# Mutating a nanobody against an RNA-binding S4 domain-containing protein

The target is an RNA-binding S4 domain-containing protein from Actinomycetes: MSESVRVDAWLWAVRVYKTRSAATTACRAGHVRIGGDKAKAAQPVRIGDEVRIRIAGFDRILIVRQLLVKRVGAPLAALAAE

The starting nanobody, numbered sequentially along its chain, is: QVQLQESGGGLVQAGGSLRLSCAVSGSISSLNSIDWYRQAPGKQRELVASLLRDGNTIYADSVKGRFTITRDNAKNTVYLQMNSLKPEDTAVYYCHAFDSDDDDDDDEEEYWGQGTQVTVSS

Predicted structure:
Amino acid sequence: MSESVRVDAWLWAVRVYKTRSAATTACRAGHVRIGGDKAKAAQPVRIGDEVRIRIAGFDRILIVRQLLVKRVGAPLAALAAE
Amino acid sequence: QVQLQESGGGLVQAGGSLRLSCAVSGSISSLNSIDWYRQAPGKQRELVASLLRDGNTIYADSVKGRFTITRDNAKNTVYLQMNSLKPEDTAVYYCHAFDSDDDDDDDEEEYWGQGTQVTVSS
Repeated sequence: MSESVRVDAWLWAVRVYKTRSAATTACRAGHVRIGGDKAKAAQPVRIGDEVRIRIAGFDRILIVRQLLVKRVGAPLAALAAE
Repeated sequence: QVQLQESGGGLVQAGGSLRLSCAVSGSISSLNSIDWYRQAPGKQRELVASLLRDGNTIYADSVKGRFTITRDNAKNTVYLQMNSLKPEDTAVYYCHAFDSDDDDDDDEEEYWGQGTQVTVSS
């Protein structure tokens, strides 16, 4: 079985959102998509998944390179999400 | 709080090996990551290797396959084993720790050691 983490936790861990709560809210508001579909906050992501995030009218596309469950510093976050 | 003390640096010939140690005051397992950075003269400090809270590791491309980060929880120490050293690896190596609260509060803590010099001669 492949390891996975919740998308809201991962987005917070890689510093896309400042807080865990902000990441959860963004998922519920439809700002996060996986495979073209609105991502549920608890939806699992795995290494290699593509996550699309809409912030302030801009789309960011990130590839999951590392599964993180806790927030890390910016240089490490940059290695974990491309 | 958390204090970090590096040791094990020195002068080594190209192709040689060194093991750096980072002694941690405080609980190593509660930190979100423990990391090694390095800074060569005239260059920006760069991430070399990280040990995550869950035990997973991440390496910069320039050191993959040559460097290994490990920890010994009983000794409260993190190691960087550096093999196949190159002159380009010459730098001051810093131990670094990162912690952040799980709450909605923006409480991020970073801790830095004093650094240990590694010099690789050709």

Every structure and outcome described here is a computed prediction, not a measurement.

## I58V

The binder's I58, in CDR2, rests against target Q66, L76 and L79. Shortening it to valine is predicted to be advantageous, and this mutant becomes the reference, the best design so far and the basis for the next mutation. V58 keeps the same partners. The contacts do not explain the gain, though a smaller branched side chain may fit more comfortably.

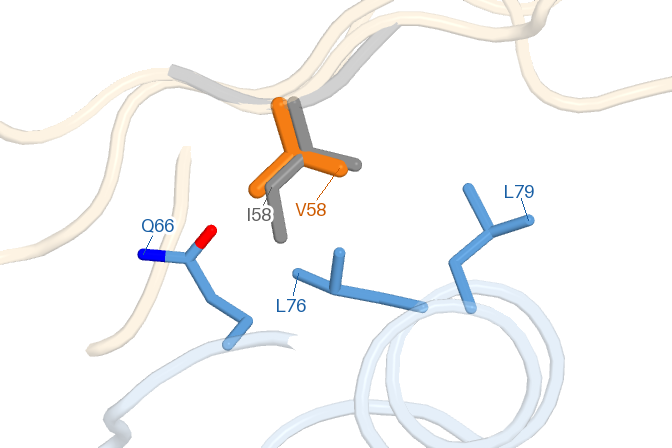
I58V beside target Q66, L76 and L79, with the old side chain gray, the new one orange and target residues blue. Each close-up shows one of several predicted models, with close polar atoms joined by dashes; only those that persist from model to model count as bonds in the text.

## F98Q

In the binder's CDR3, F98 lies against the target loop at R71, V72 and G73. Glutamine here is predicted to be severely damaging, so F98 stays. The mutant cannot be placed reliably on the target. A flexible polar side chain is probably a poor substitute for a flat ring covering this loop.

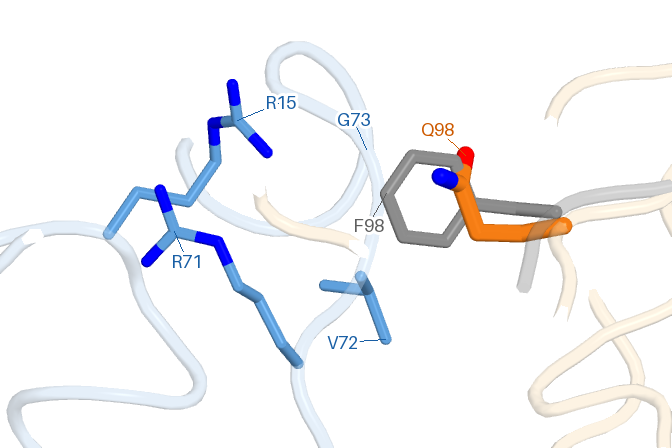
F98Q laid onto the reference pose, with target R15, R71, V72 and G73.

## D99W

The neighboring binder residue, D99, makes no consistent contact with the target. Tryptophan is predicted to be advantageous and joins the reference. W99 has no steady partner on the target either, so any benefit is presumably indirect, perhaps through the shape or reduced charge of the very acidic CDR3.

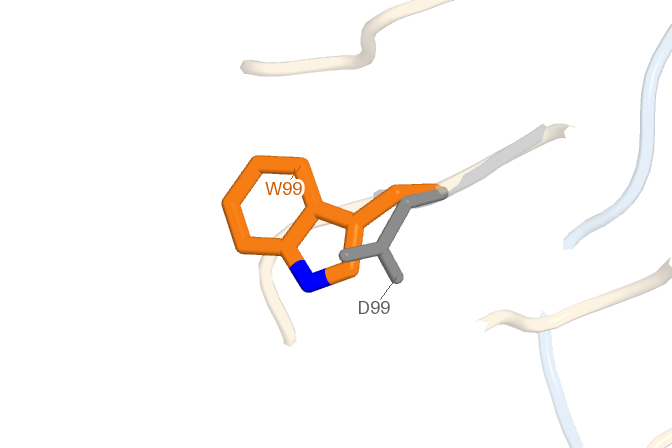
D99W, with no target residue near enough to draw.

## S50W

The small S50 in the binder's CDR2 touches target L76. The prediction for tryptophan is damaging, and serine is retained. W50 reaches target Q66, L68, L76 and L79, but binder L47 loses target P75, and binder V58 loses L76 and L79. The ring seems to gain its contacts by displacing its neighbors from the target helix.

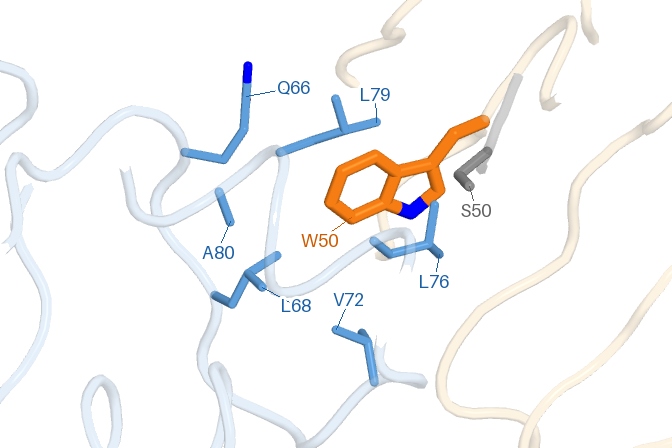
S50W among target Q66, L68, V72, L76, L79 and A80.

## E108F

Binder E108, in CDR3, forms salt bridges with target R15 and R71. Phenylalanine is predicted to be highly damaging, leaving the reference unchanged. F108 finds no lasting contact. The likely cost is the loss of a negative charge that pairs with these arginines.

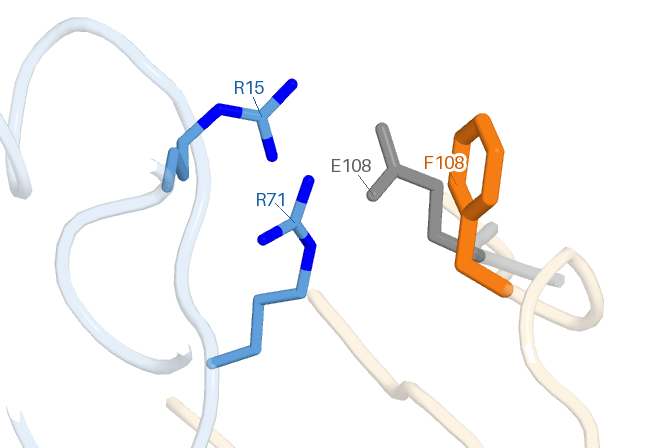
E108F with target R15 and R71.

## S33Y

S33, in the binder's CDR1, only grazes target L76. A tyrosine is predicted to be severely damaging and is not kept. No dependable binding pose emerges, which suggests there is too little room here for an aromatic ring.

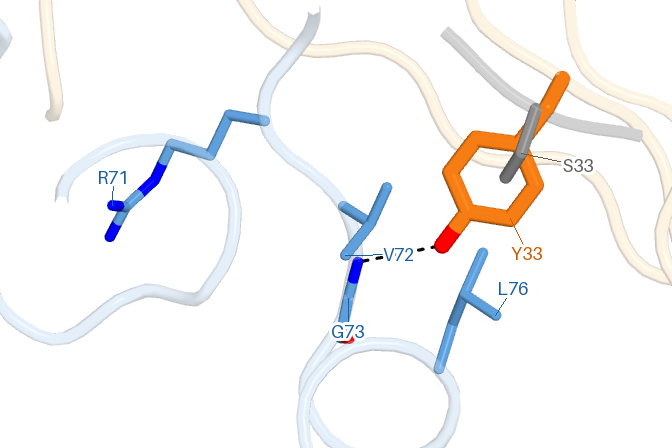
S33Y near target R71, V72, G73 and L76.

## L52M

In the reference, L52 of the binder's CDR2 sits against target L68. Methionine is predicted to be damaging, so leucine remains. M52 touches both L68 and L76, and binder D104 picks up target T19, while binder R53 loses target K70. The added contacts bring no benefit, possibly because flexible methionine fits less snugly than branched leucine.

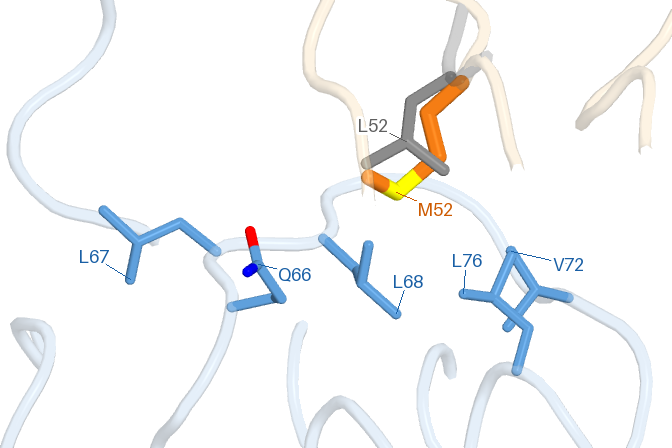
L52M with target Q66, L67, L68, V72 and L76.

## D102W

Binder D102, in CDR3, lies against target K70 and forms a salt bridge with it. The tryptophan mutant is predicted to be damaging and is set aside. W102 contacts target W12 and K70 but cannot pair with a positive charge. Extra nonpolar surface apparently does not compensate for removing an acid in this basic region.

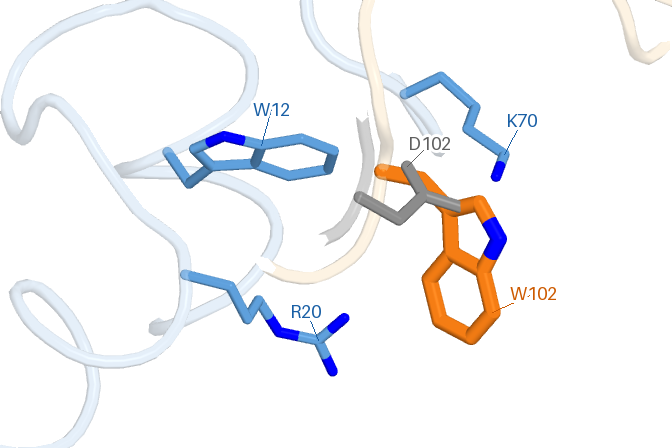
D102W with target W12, R20 and K70.

## S100W

S100, also in the binder's CDR3, rests on target R71. Here tryptophan is predicted to be very damaging, and the reference keeps serine. The model no longer settles on a trustworthy complex. The ring is probably too large for a position so close to the target loop.

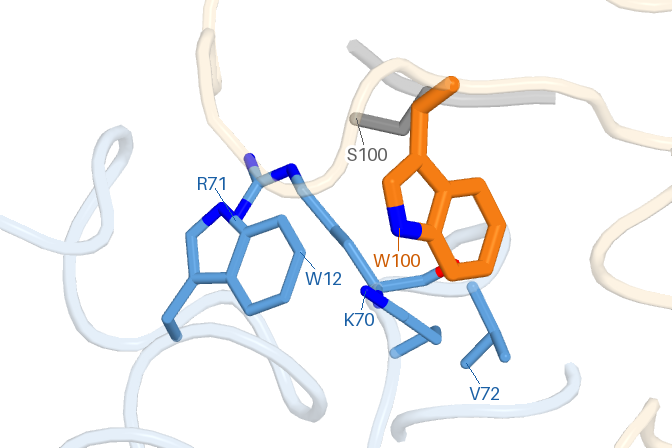
S100W laid onto the reference pose, with target W12, K70, R71 and V72.

## Y59W

The binder's Y59, in CDR2, makes only glancing contact with target L79. Tryptophan is predicted to be tolerated, but without a gain it is not adopted. W59 is just as peripheral, which may be why exchanging one aromatic ring for another matters little.

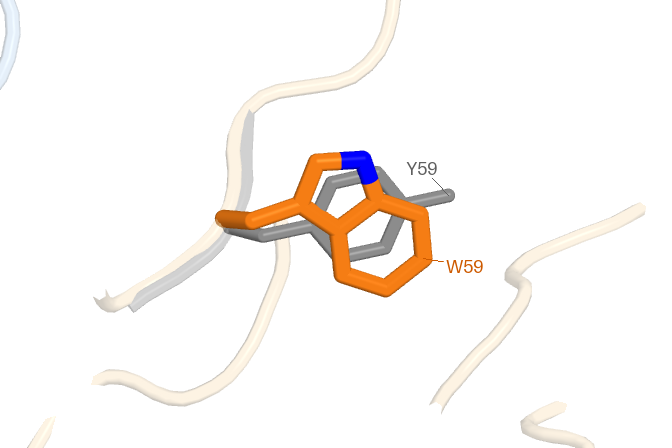
Y59W, with no target residue within drawing distance.

## F98L+D105T

Both mutations lie in the binder's CDR3, where F98 covers target R71, V72 and G73, and D105 brushes target T19. Together they are predicted to be severely damaging, and neither is carried forward. The mutant has no reliable pose. Losing the F98 ring would fit the earlier glutamine result, but neither mutation is tested alone, so the blame cannot be assigned.

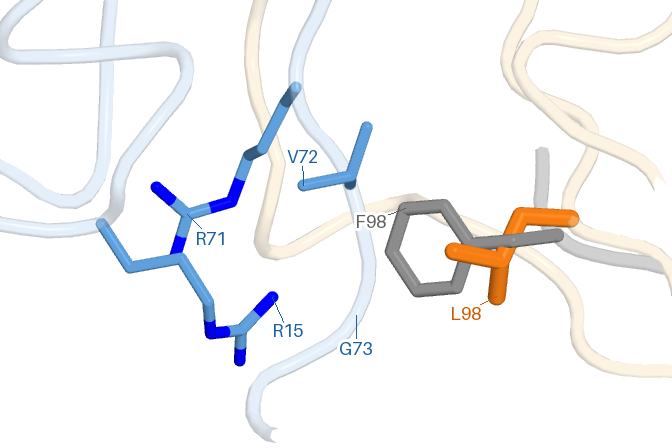
F98L laid onto the reference pose, with target R15, R71, V72 and G73.

## R53S

R53, in the binder's CDR2, lies against target K70, bringing positive charges close together. Serine is predicted to be advantageous, giving a new reference. S53 only skims target V69 and K70, and binder D102 loses its salt bridge to K70. Relief of charge repulsion probably outweighs these losses. It also suggests that this particular bridge is not the whole reason D102W fares poorly.

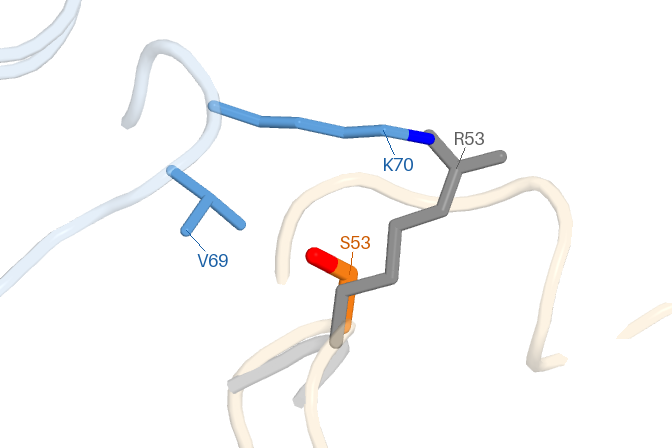
R53S beside target V69 and K70.

## D103Y

Binder D103, in CDR3, lightly touches target T19. Tyrosine is predicted to be tolerated, with no real change, and the reference stands. Y103 makes no steady contact, so little appears to be either gained or lost.

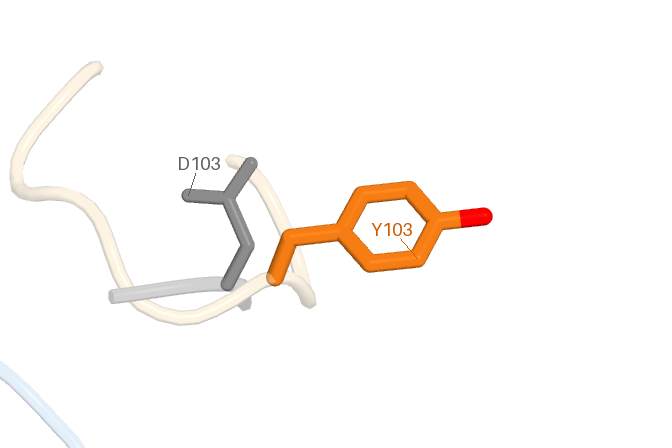
D103Y, with no target residue close enough to show.

## D101G+D103Y

This mutant pairs the same tyrosine with a glycine at binder D101, which brushes target W12, while D103 again starts in light contact with target T19. The combination is predicted to be advantageous, and both mutations enter the reference. G101 still only grazes W12, but the backbone of Y103 now hydrogen-bonds to the backbone of target R20 and S21.

Since D103Y alone changes little, the glycine seems to matter, perhaps by letting CDR3 bend toward this helix. D101G is not tested alone, so whether the tyrosine is also needed remains open.

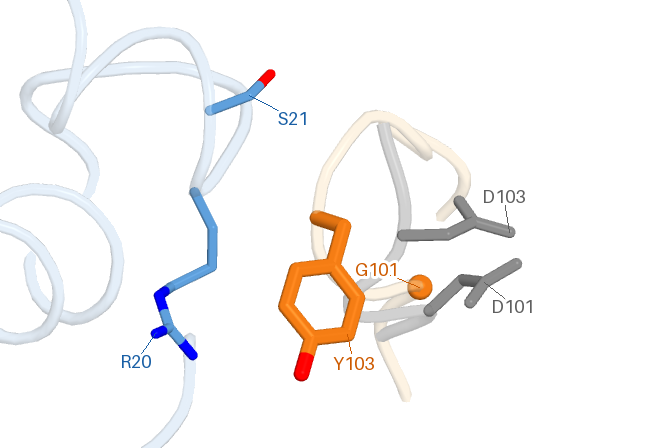
D101G+D103Y with target R20 and S21.

## D35L

The binder's D35, in CDR1, makes marginal contact with target L76. Leucine is predicted to be damaging, so aspartate stays. L35 gets no better hold on L76, while binder framework residues Y37 and L47 lose target P75, and L47 also loses L76. The mutation seems to disturb how the framework meets the helix.

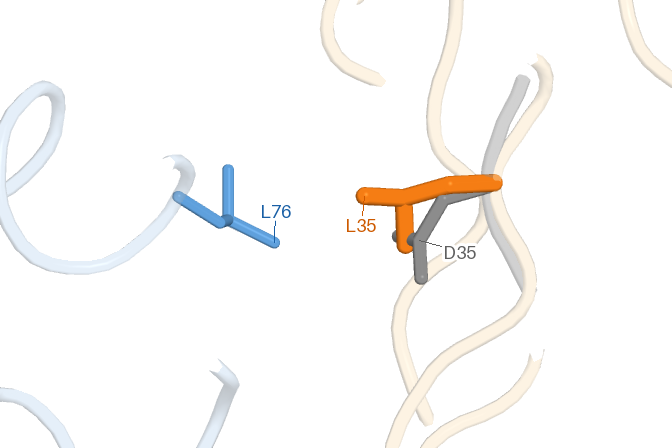
D35L near target L76.

## N32E

N32, in the binder's CDR1, rests against target K70 and hydrogen-bonds to the backbone of target R71. The prediction for glutamate is strongly damaging, and N32 is retained. E32 forms a salt bridge with K70 but gives up the backbone bond, and binder S100 now bonds to the R71 backbone instead. Binder L52 also loses target L68, and binder F98 loses R71. Asparagine's short amide probably positions the binder in a way that a longer acid cannot.

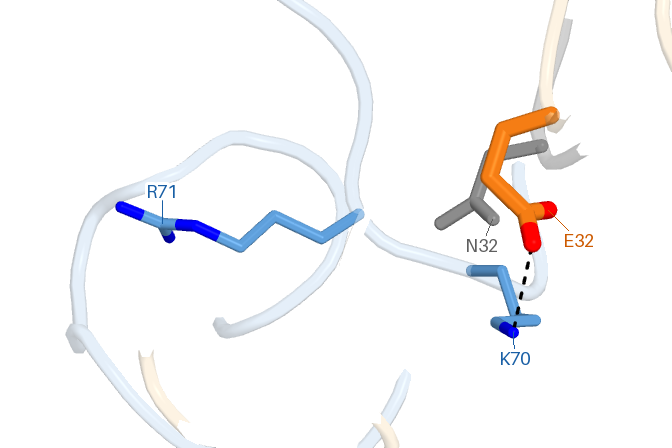
N32E with target K70 and R71.

## S33T

Binder S33 now sits in faint contact with target V72 and L76. Threonine is predicted to be tolerated, and the reference is left as it is. T33 settles against V72, but binder N32 loses target K70, and binder L47 and V58 lose target L79. Gains and losses may cancel. Together with S33Y, this suggests room for a methyl group but not a ring.

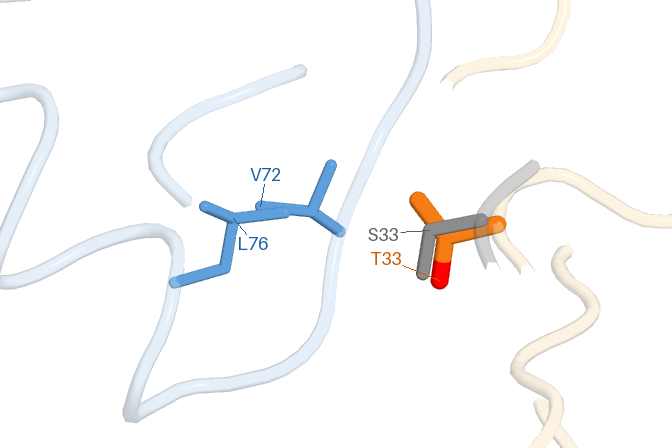
S33T beside target V72 and L76.

## What this target wants from a binder

The best design carries R53S+I58V+D99W+D101G+D103Y. It is predicted to be a large improvement on the start, with a confidently modelled interface.

Its sequence is: QVQLQESGGGLVQAGGSLRLSCAVSGSISSLNSIDWYRQAPGKQRELVASLLSDGNTVYADSVKGRFTITRDNAKNTVYLQMNSLKPEDTAVYYCHAFWSGDYDDDDEEEYWGQGTQVTVSS

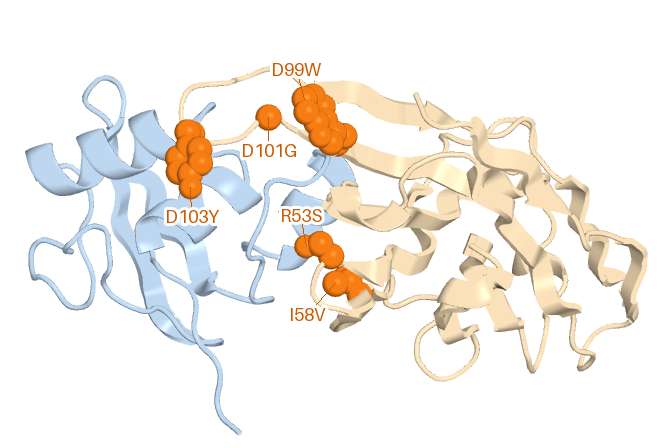
The final complex, with the target pale blue, the binder pale orange and side chains that differ from the start as orange spheres.

On the largely nonpolar surface around target L68, P75, L76 and L79, the predictions favor a close fit from binder Y37, L47, S50, L52 and V58. Position 50 does better small, 52 as leucine and 58 as valine. Nearby, 35 does better as aspartate than as leucine.

Along the target loop from K70 to G73, they favor the binder's F98 ring, the backbone hydrogen bond from N32, and small side chains at 33 and 100. Position 53 does better small and neutral than positively charged beside target K70.

The target's basic residues favor well-placed acids. Binder E108 pairs with target R15 and R71, and in the final design binder D102 pairs with target R20 while resting on target W12. Other CDR3 acids can go: the predictions favor W99, and G101 together with Y103, whose backbone meets target R20 and S21.

They disfavor bulky rings at binder positions 33, 50 and 100, aromatics in place of D102 or E108, and trading the N32 hydrogen bond for a salt bridge. Added contacts alone are a poor guide here, since they often come at a neighbor's expense.